# Mutations in a minibinder against a GNAT superfamily N-acetyltransferase

The target is a GNAT superfamily N-acetyltransferase from Nocardiopsaceae.

Target sequence: MEITTLTAGEEGRARAVLAEAMSDDPVLTWLFPDPEDRARALPYAMGHFTALAMAAGQVLTAGGDRAASLWIVRGEGDGEPAADDPGGAGAAEALAPHVERLTALDGLLRARRPAAPHLYLSVIGVLPEARGQGLGGAMLARRLSDTALPAYLEASSPRSRALYLRHGFRPHGDPVRLPDGPDVFPMLRPAP

Starting binder sequence: MIIYRDQLEPKKRFKFNLPILFADLAGATKTHFEFNDGDDLVVFDFKSYEEAIEEVKETAKKVA

The two are predicted to dock like this:
């Protein structure tokens, strides 16, 4: 099972995988209900999340770029520089219509995240034709074996929730109810 | 050159506000941001997260 940690300049590999793999994600479908809007917005949204993981964590690919995961180390510390590169005009145009749902999601998720330092799984996606081959689990096992921190995520489906339970995550409070949208399920894995 | 948030037209501000929103989604909440934009340093200061999010919403309307 090939798992690669991306280095600077390779971000496009994860962005491309995730823009396709996440197109049927319940939360992303709620954020971008129109399929054409979603196709335009996902590359930019995944680009922003990938850049953050490159800067503050790790970006993994698996199975020859058929799966990717974005990991961020959250902790106490003086403010490190945020991402330095603003999006281009294309990103602003693609995402501006969706800011109300993006900010609603942000407010709901920030209210639940742990205050103590932790490892955060920001995004994980497997291309449809590569699902059921253990790629997601392999990335989880690889990253989780390399941390001394508790780990946190918000599961977006019953299938993904089952995967996380097998890797030691447990429910962390009640589900988060998105307005007119799906539930998401905060989950926490205790420190090893 | 140092350019402060209030020196930018709203459409131009949204370009910088958008990464701020994604940073908070990823849990990197802060109220002071510095962006490199060519030879310029673009500085965003907010009194609170709530002020930042409100500006994200307001400037988005100017793009759409």
């Amino acid at each position: 099972m090939e798992i690669t940690t991306l280095t600077a300049g390779e971000e496009g590999r994860a962005r491309a995988v995730l823009a396709e793999a996440m197109s049927d994600d319940p939360v992303l479908t709620w954020l971008f209900p129109d399929p054409e809007d979603r196709a335009r917005a996902l590359p930019y949204a995944m680009g922003h999340f990938t850049a953050l993981a490159m800067a503050a964590g790790q970006v993994l690919t698996a199975g020859g770029d058929r799966a990717a995961s974005l990991w961020i180390v959250r902790g106490e510390g003086d403010g490190e520089p945020a991402a330095d590169d603003p999006g281009g005009a294309g990103a602003a145009e693609a995402l501006a219509p969706h800011v109300e749902r993006l900010t609603a999601l942000d407010g709901l998720l920030r209210a639940r995240r742990p205050a103590a330092p932790h490892l955060y799984l920001s995004v994980i996606g497997v291309l449809p034709e590569a699902r059921g081959q253990g790629l997601g689990g392999a990335m989880l096992a690889r990253r989780l074996s390399d941390t001394a921190l508790p780990a946190y995520l918000e599961a977006s489906s019953p299938r993904s929730r089952a995967l996380y339970l097998r890797h030691g995550f447990r429910p962390h409070g009640d589900p988060v109810r998105l307005p007119d949208g799906p539930d998401v399920f905060p989950m926490l894995r205790p420190a090893p | 050159m140092i350019i402060y948030r209030d020196q930018l037209e709203p459409k131009k501000r949204f370009k910088f506000n958008l990464p701020i929103l994604f940073a908070d989604l990823a849990g990197a909440t802060k109220t002071h941001f510095e962006f490199n934009d060519g030879d310029d340093l673009v500085v965003f200061d907010f009194k609170s997260y709530e002020e930042a999010i409100e500006e994200v919403k307001e400037t988005a309307k100017k793009v759409a």

All structures and binding effects described here are predicted by computation, and none has been measured in a laboratory.

Trial 1. V63R, in the binder's second helix, ranks worse than the starting sequence. Val63 rests against the target's Ala96, whereas arginine lies against Ala92 and Glu93 and forms a salt bridge with the latter. The charge pair apparently does not make up for losing a compact nonpolar contact, and Val63 stays.

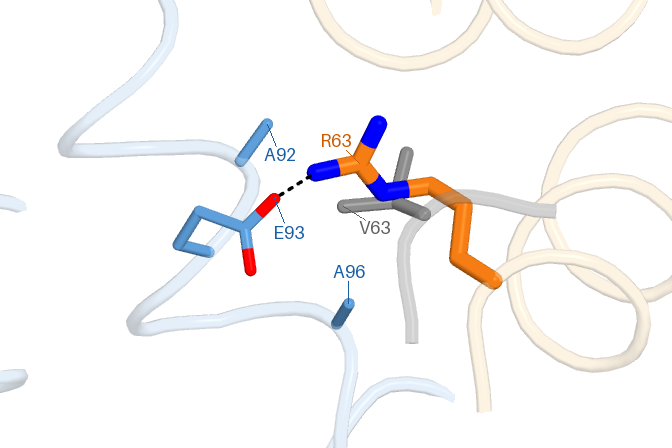
V63R beside target Ala92, Glu93 and Ala96, with the old side chain in gray, the new one in orange and target residues in blue. These views use one predicted model apiece and draw its polar contacts as dashes; the text counts only contacts that most of the models share.

Trial 2. V56I, also in the second helix, gives a large predicted gain. Both side chains touch the target's Val99, so isoleucine's extra carbon may simply fill that space better. Elsewhere, binder Lys15 gains a salt bridge to target Glu93, and binder Phe16 and Leu18 reach target Ala83 and Tyr44, respectively. This variant becomes the parent sequence, on which the following mutations are made.

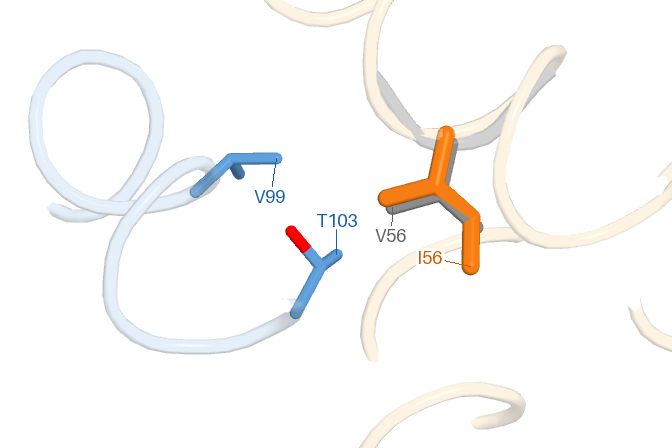
V56I with target Val99 and Thr103.

Trial 3. P19K, in the first helix, leaves the ranking about the same. Proline sits against the target's His48, while lysine only grazes that residue and the target loop at Ala83, Asp85 and Pro86. Lysine generally suits a helix better, which might offset the looser fit. The parent sequence keeps Pro19.

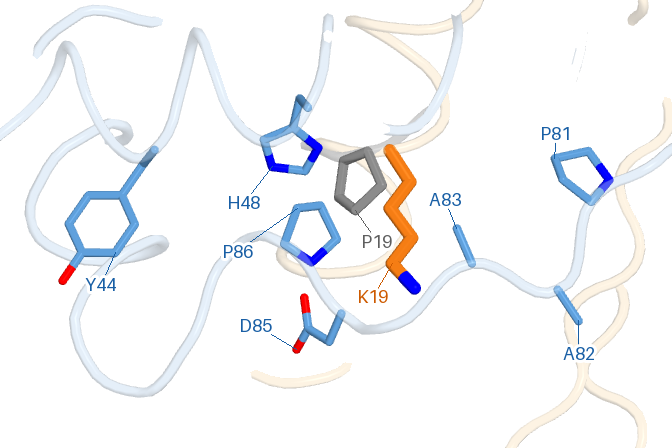
P19K near target His48, Ala83, Asp85 and Pro86.

Trial 4. With V63S, the design is predicted to bind much more weakly. In the parent sequence, Val63 touches target Glu93 and Ala96, but the small, polar serine holds no lasting contact. Together with the arginine result, this suggests that the position needs a nonpolar side chain against Ala96. Valine is retained.

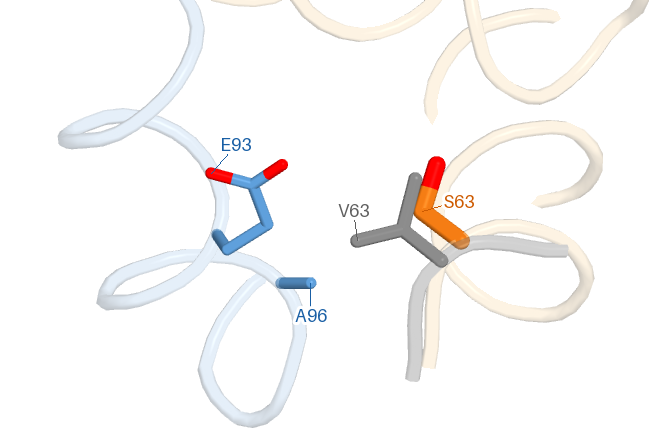
V63S beside target Glu93 and Ala96.

Trial 5. Y49A, in the second helix, comes out about level with the parent sequence. Tyrosine hydrogen-bonds to target Asp106 and lies against both it and Arg110, whereas alanine scarcely reaches Arg110. Those contacts seem to add little overall, perhaps because water serves these charged groups just as well. The mutation is not carried forward.

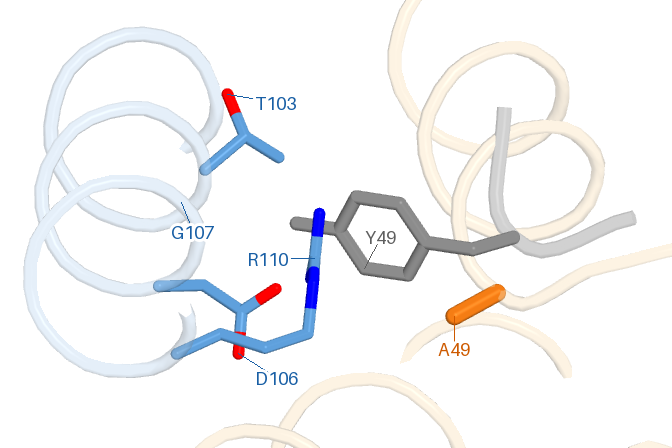
Y49A with target Asp106 and Arg110.

Trial 6. The predicted effect of A28W, in the loop after the first helix, is roughly neutral. Alanine touches target Asp78, while tryptophan instead reaches Leu52, Ala56 and Pro81. The binder's first helix both gains and loses contacts, so the added nonpolar surface may be rearranging the interface without improving it. Ala28 stays.

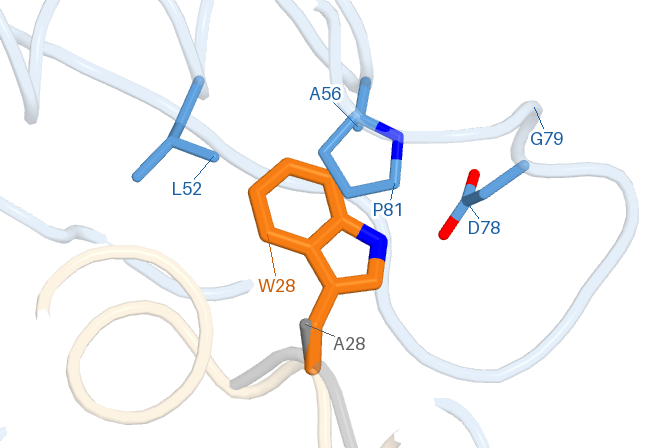
A28W among target Leu52, Ala56, Asp78 and Pro81.

Trial 7. F22L, in the first helix, comes out far behind in the prediction. The phenylalanine ring sits among target Tyr44, Ala45, His48, Phe49 and Leu95. Leucine keeps the three aromatic neighbors but loses Ala45 and Leu95, so it probably underfills the pocket in this parent sequence. Phe22 is kept.

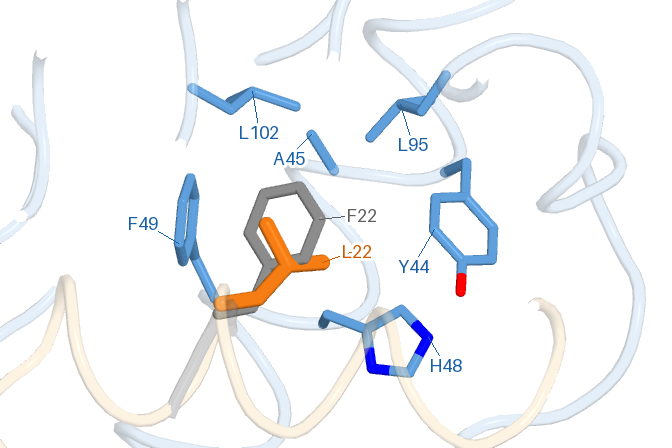
F22L among target Tyr44, Ala45, His48, Phe49 and Leu95.

Trial 8. K30T, in the binder's loop, makes little predicted difference. Lysine touches target Asp78 and forms a salt bridge with Glu80. Threonine instead makes a backbone hydrogen bond to Asp78, and binder Thr29 also bonds to that residue. One set of polar contacts appears to replace another of similar value, and the parent sequence is unchanged.

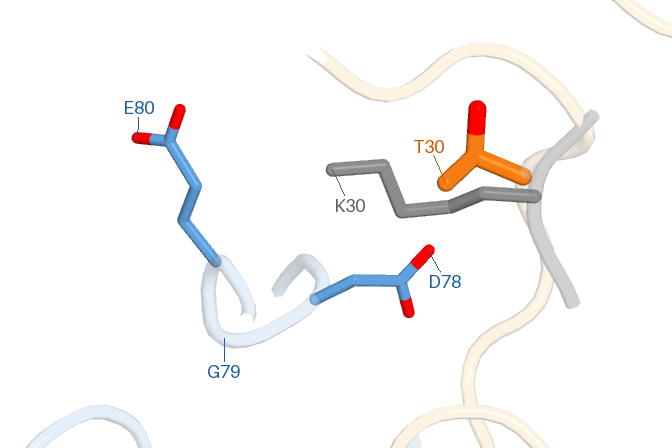
K30T beside target Asp78, Gly79 and Glu80.

Trial 9. L18F, in the first helix, brings a large predicted loss. Leucine contacts target Tyr44, Ala92 and Leu95, and phenylalanine keeps these while adding Val99 and Leu102. However, binder Lys15, Phe16 and Ala23 each lose a target contact. The larger ring may push the helix out of its preferred seating, even as it touches more of the target itself. Leu18 stays.

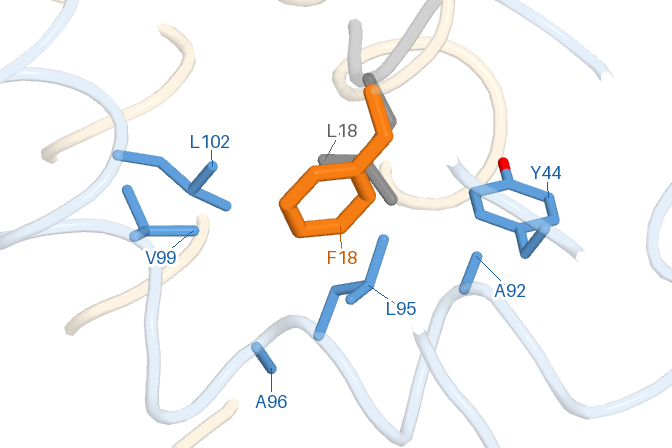
L18F among target Tyr44, Ala92, Leu95, Val99 and Leu102.

Trial 10. D24F, near the end of the first helix, is predicted to bind more tightly. Aspartate forms a salt bridge with target Arg110 but also sits close to the negatively charged target Asp106. Phenylalanine gives up both interactions and keeps only the backbone hydrogen bond to target Arg113. Since the ring finds no packing partner, relief of charge repulsion is a likely explanation. The parent sequence now carries V56I and D24F.

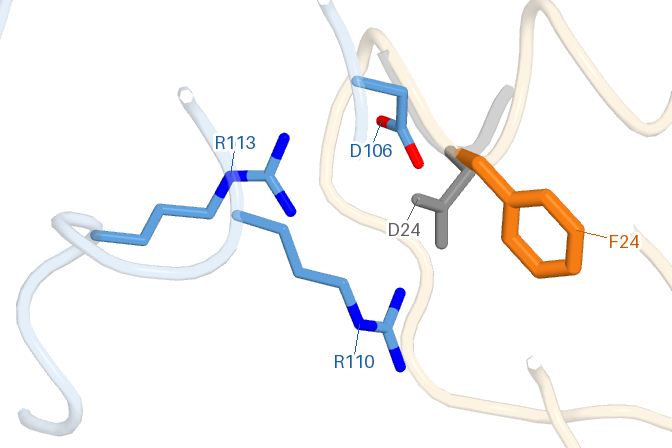
D24F with target Asp106, Arg110 and Arg113.

Trial 11. A64L, at the binder's C-terminus, ranks about the same as the new parent sequence. Alanine and leucine both touch target Ala96 and Pro97. The longer side chain finds no additional partner and is not adopted.

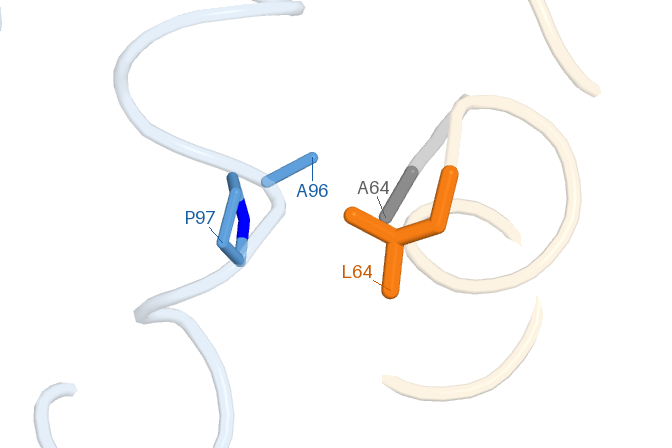
A64L beside target Ala96 and Pro97.

Trial 12. F22L, now made with Phe24 present, has a roughly neutral predicted effect. Leucine again loses target Ala45 and Leu95 while touching Tyr44, His48 and Phe49. These contacts do not explain why the large loss of trial 7 is absent, but the comparison shows that a mutation's predicted effect can depend on the parent sequence. Phe22 remains.

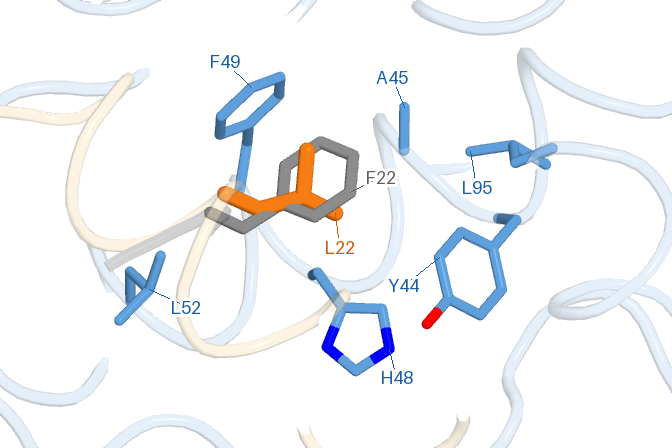
F22L with target Tyr44, Ala45, His48, Phe49, Leu52 and Leu95.

Trial 13. A26R, at the end of the first helix, produces no clear predicted gain or loss. Alanine touches target Leu52 and Pro81. Arginine extends along target Phe49, Leu52 and Ile72 and hydrogen-bonds to Tyr120 and Ser122, while the backbone bond to target Arg74 persists. The cost of partly burying a charge may cancel the new interactions. Ala26 is retained.

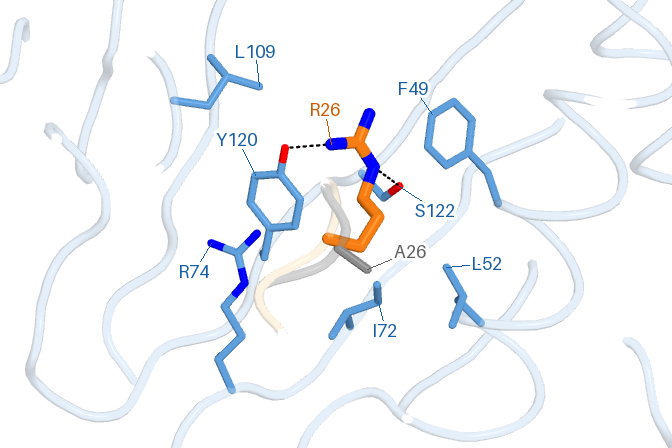
A26R among target Phe49, Leu52, Ile72, Arg74, Tyr120 and Ser122.

Trial 14. F24L ranks about level with the parent sequence. The backbone hydrogen bond moves from target Arg113 to Arg110, and neither side chain packs against the target. This supports the idea that removing aspartate matters more than adding an aromatic ring. Phe24 stays.

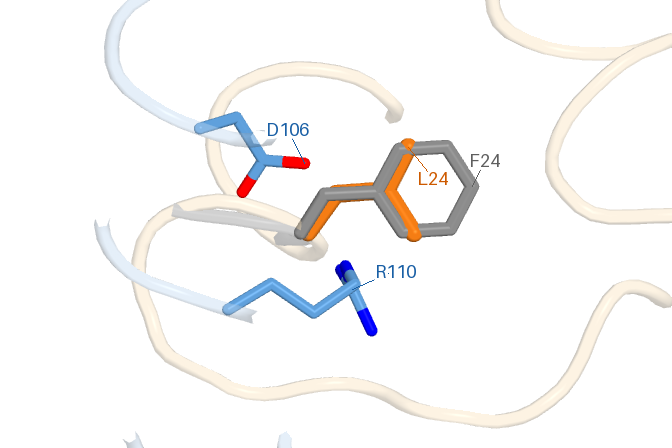
F24L beside target Asp106 and Arg110.

Trial 15. With L25F, in the first helix, the prediction hardly changes. Leucine lies against target Phe49, Leu105 and Asp106 and makes a backbone hydrogen bond to Asp106. Phenylalanine keeps all of this and adds target Leu102 and a backbone bond to Arg74, but binder Pro19 loses target Asp84 and Pro86. The site seems to accept the ring without benefiting from it, and Leu25 is kept.

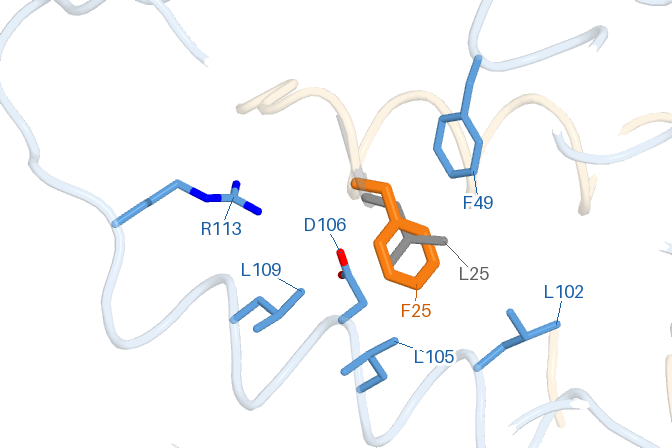
L25F among target Phe49, Leu102, Leu105 and Asp106.

The best design overall carries V56I and D24F. It ranks far better than the starting sequence, and its interface is predicted with confidence.

Final binder sequence: MIIYRDQLEPKKRFKFNLPILFAFLAGATKTHFEFNDGDDLVVFDFKSYEEAIEEIKETAKKVA

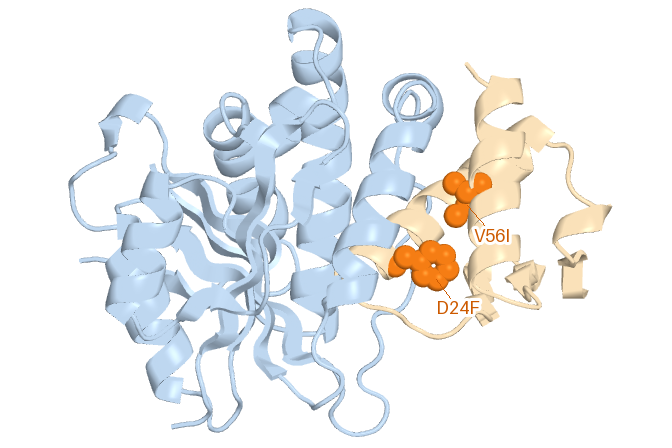
The whole final complex, with the target in pale blue, the binder in pale orange and the V56I and D24F side chains as orange spheres.

The predictions favor a binder that lays nonpolar side chains from two helices against the target's helices. On the first, binder Phe14, Leu18, Leu21, Phe22 and Leu25 cover a surface that includes target Phe49, Leu95, Val99 and Leu102. Leucine is strongly preferred to phenylalanine at position 18, and phenylalanine is the safer choice at 22, where leucine matches it only once D24F is present. Position 25 accepts either. On the second helix, the predictions favor isoleucine at 56 and valine at 63, the latter against target Ala96.

Position 24 does better with an uncharged residue, phenylalanine or leucine, than with aspartate beside target Asp106. Besides that like-charge pairing, the predictions argue against extra bulk at 18 and polar or charged residues at 63. The substitutions tried at binder positions 19, 26, 28, 30, 49 and 64 change little, even when they add contacts, so a longer contact list alone is no reason to expect tighter binding.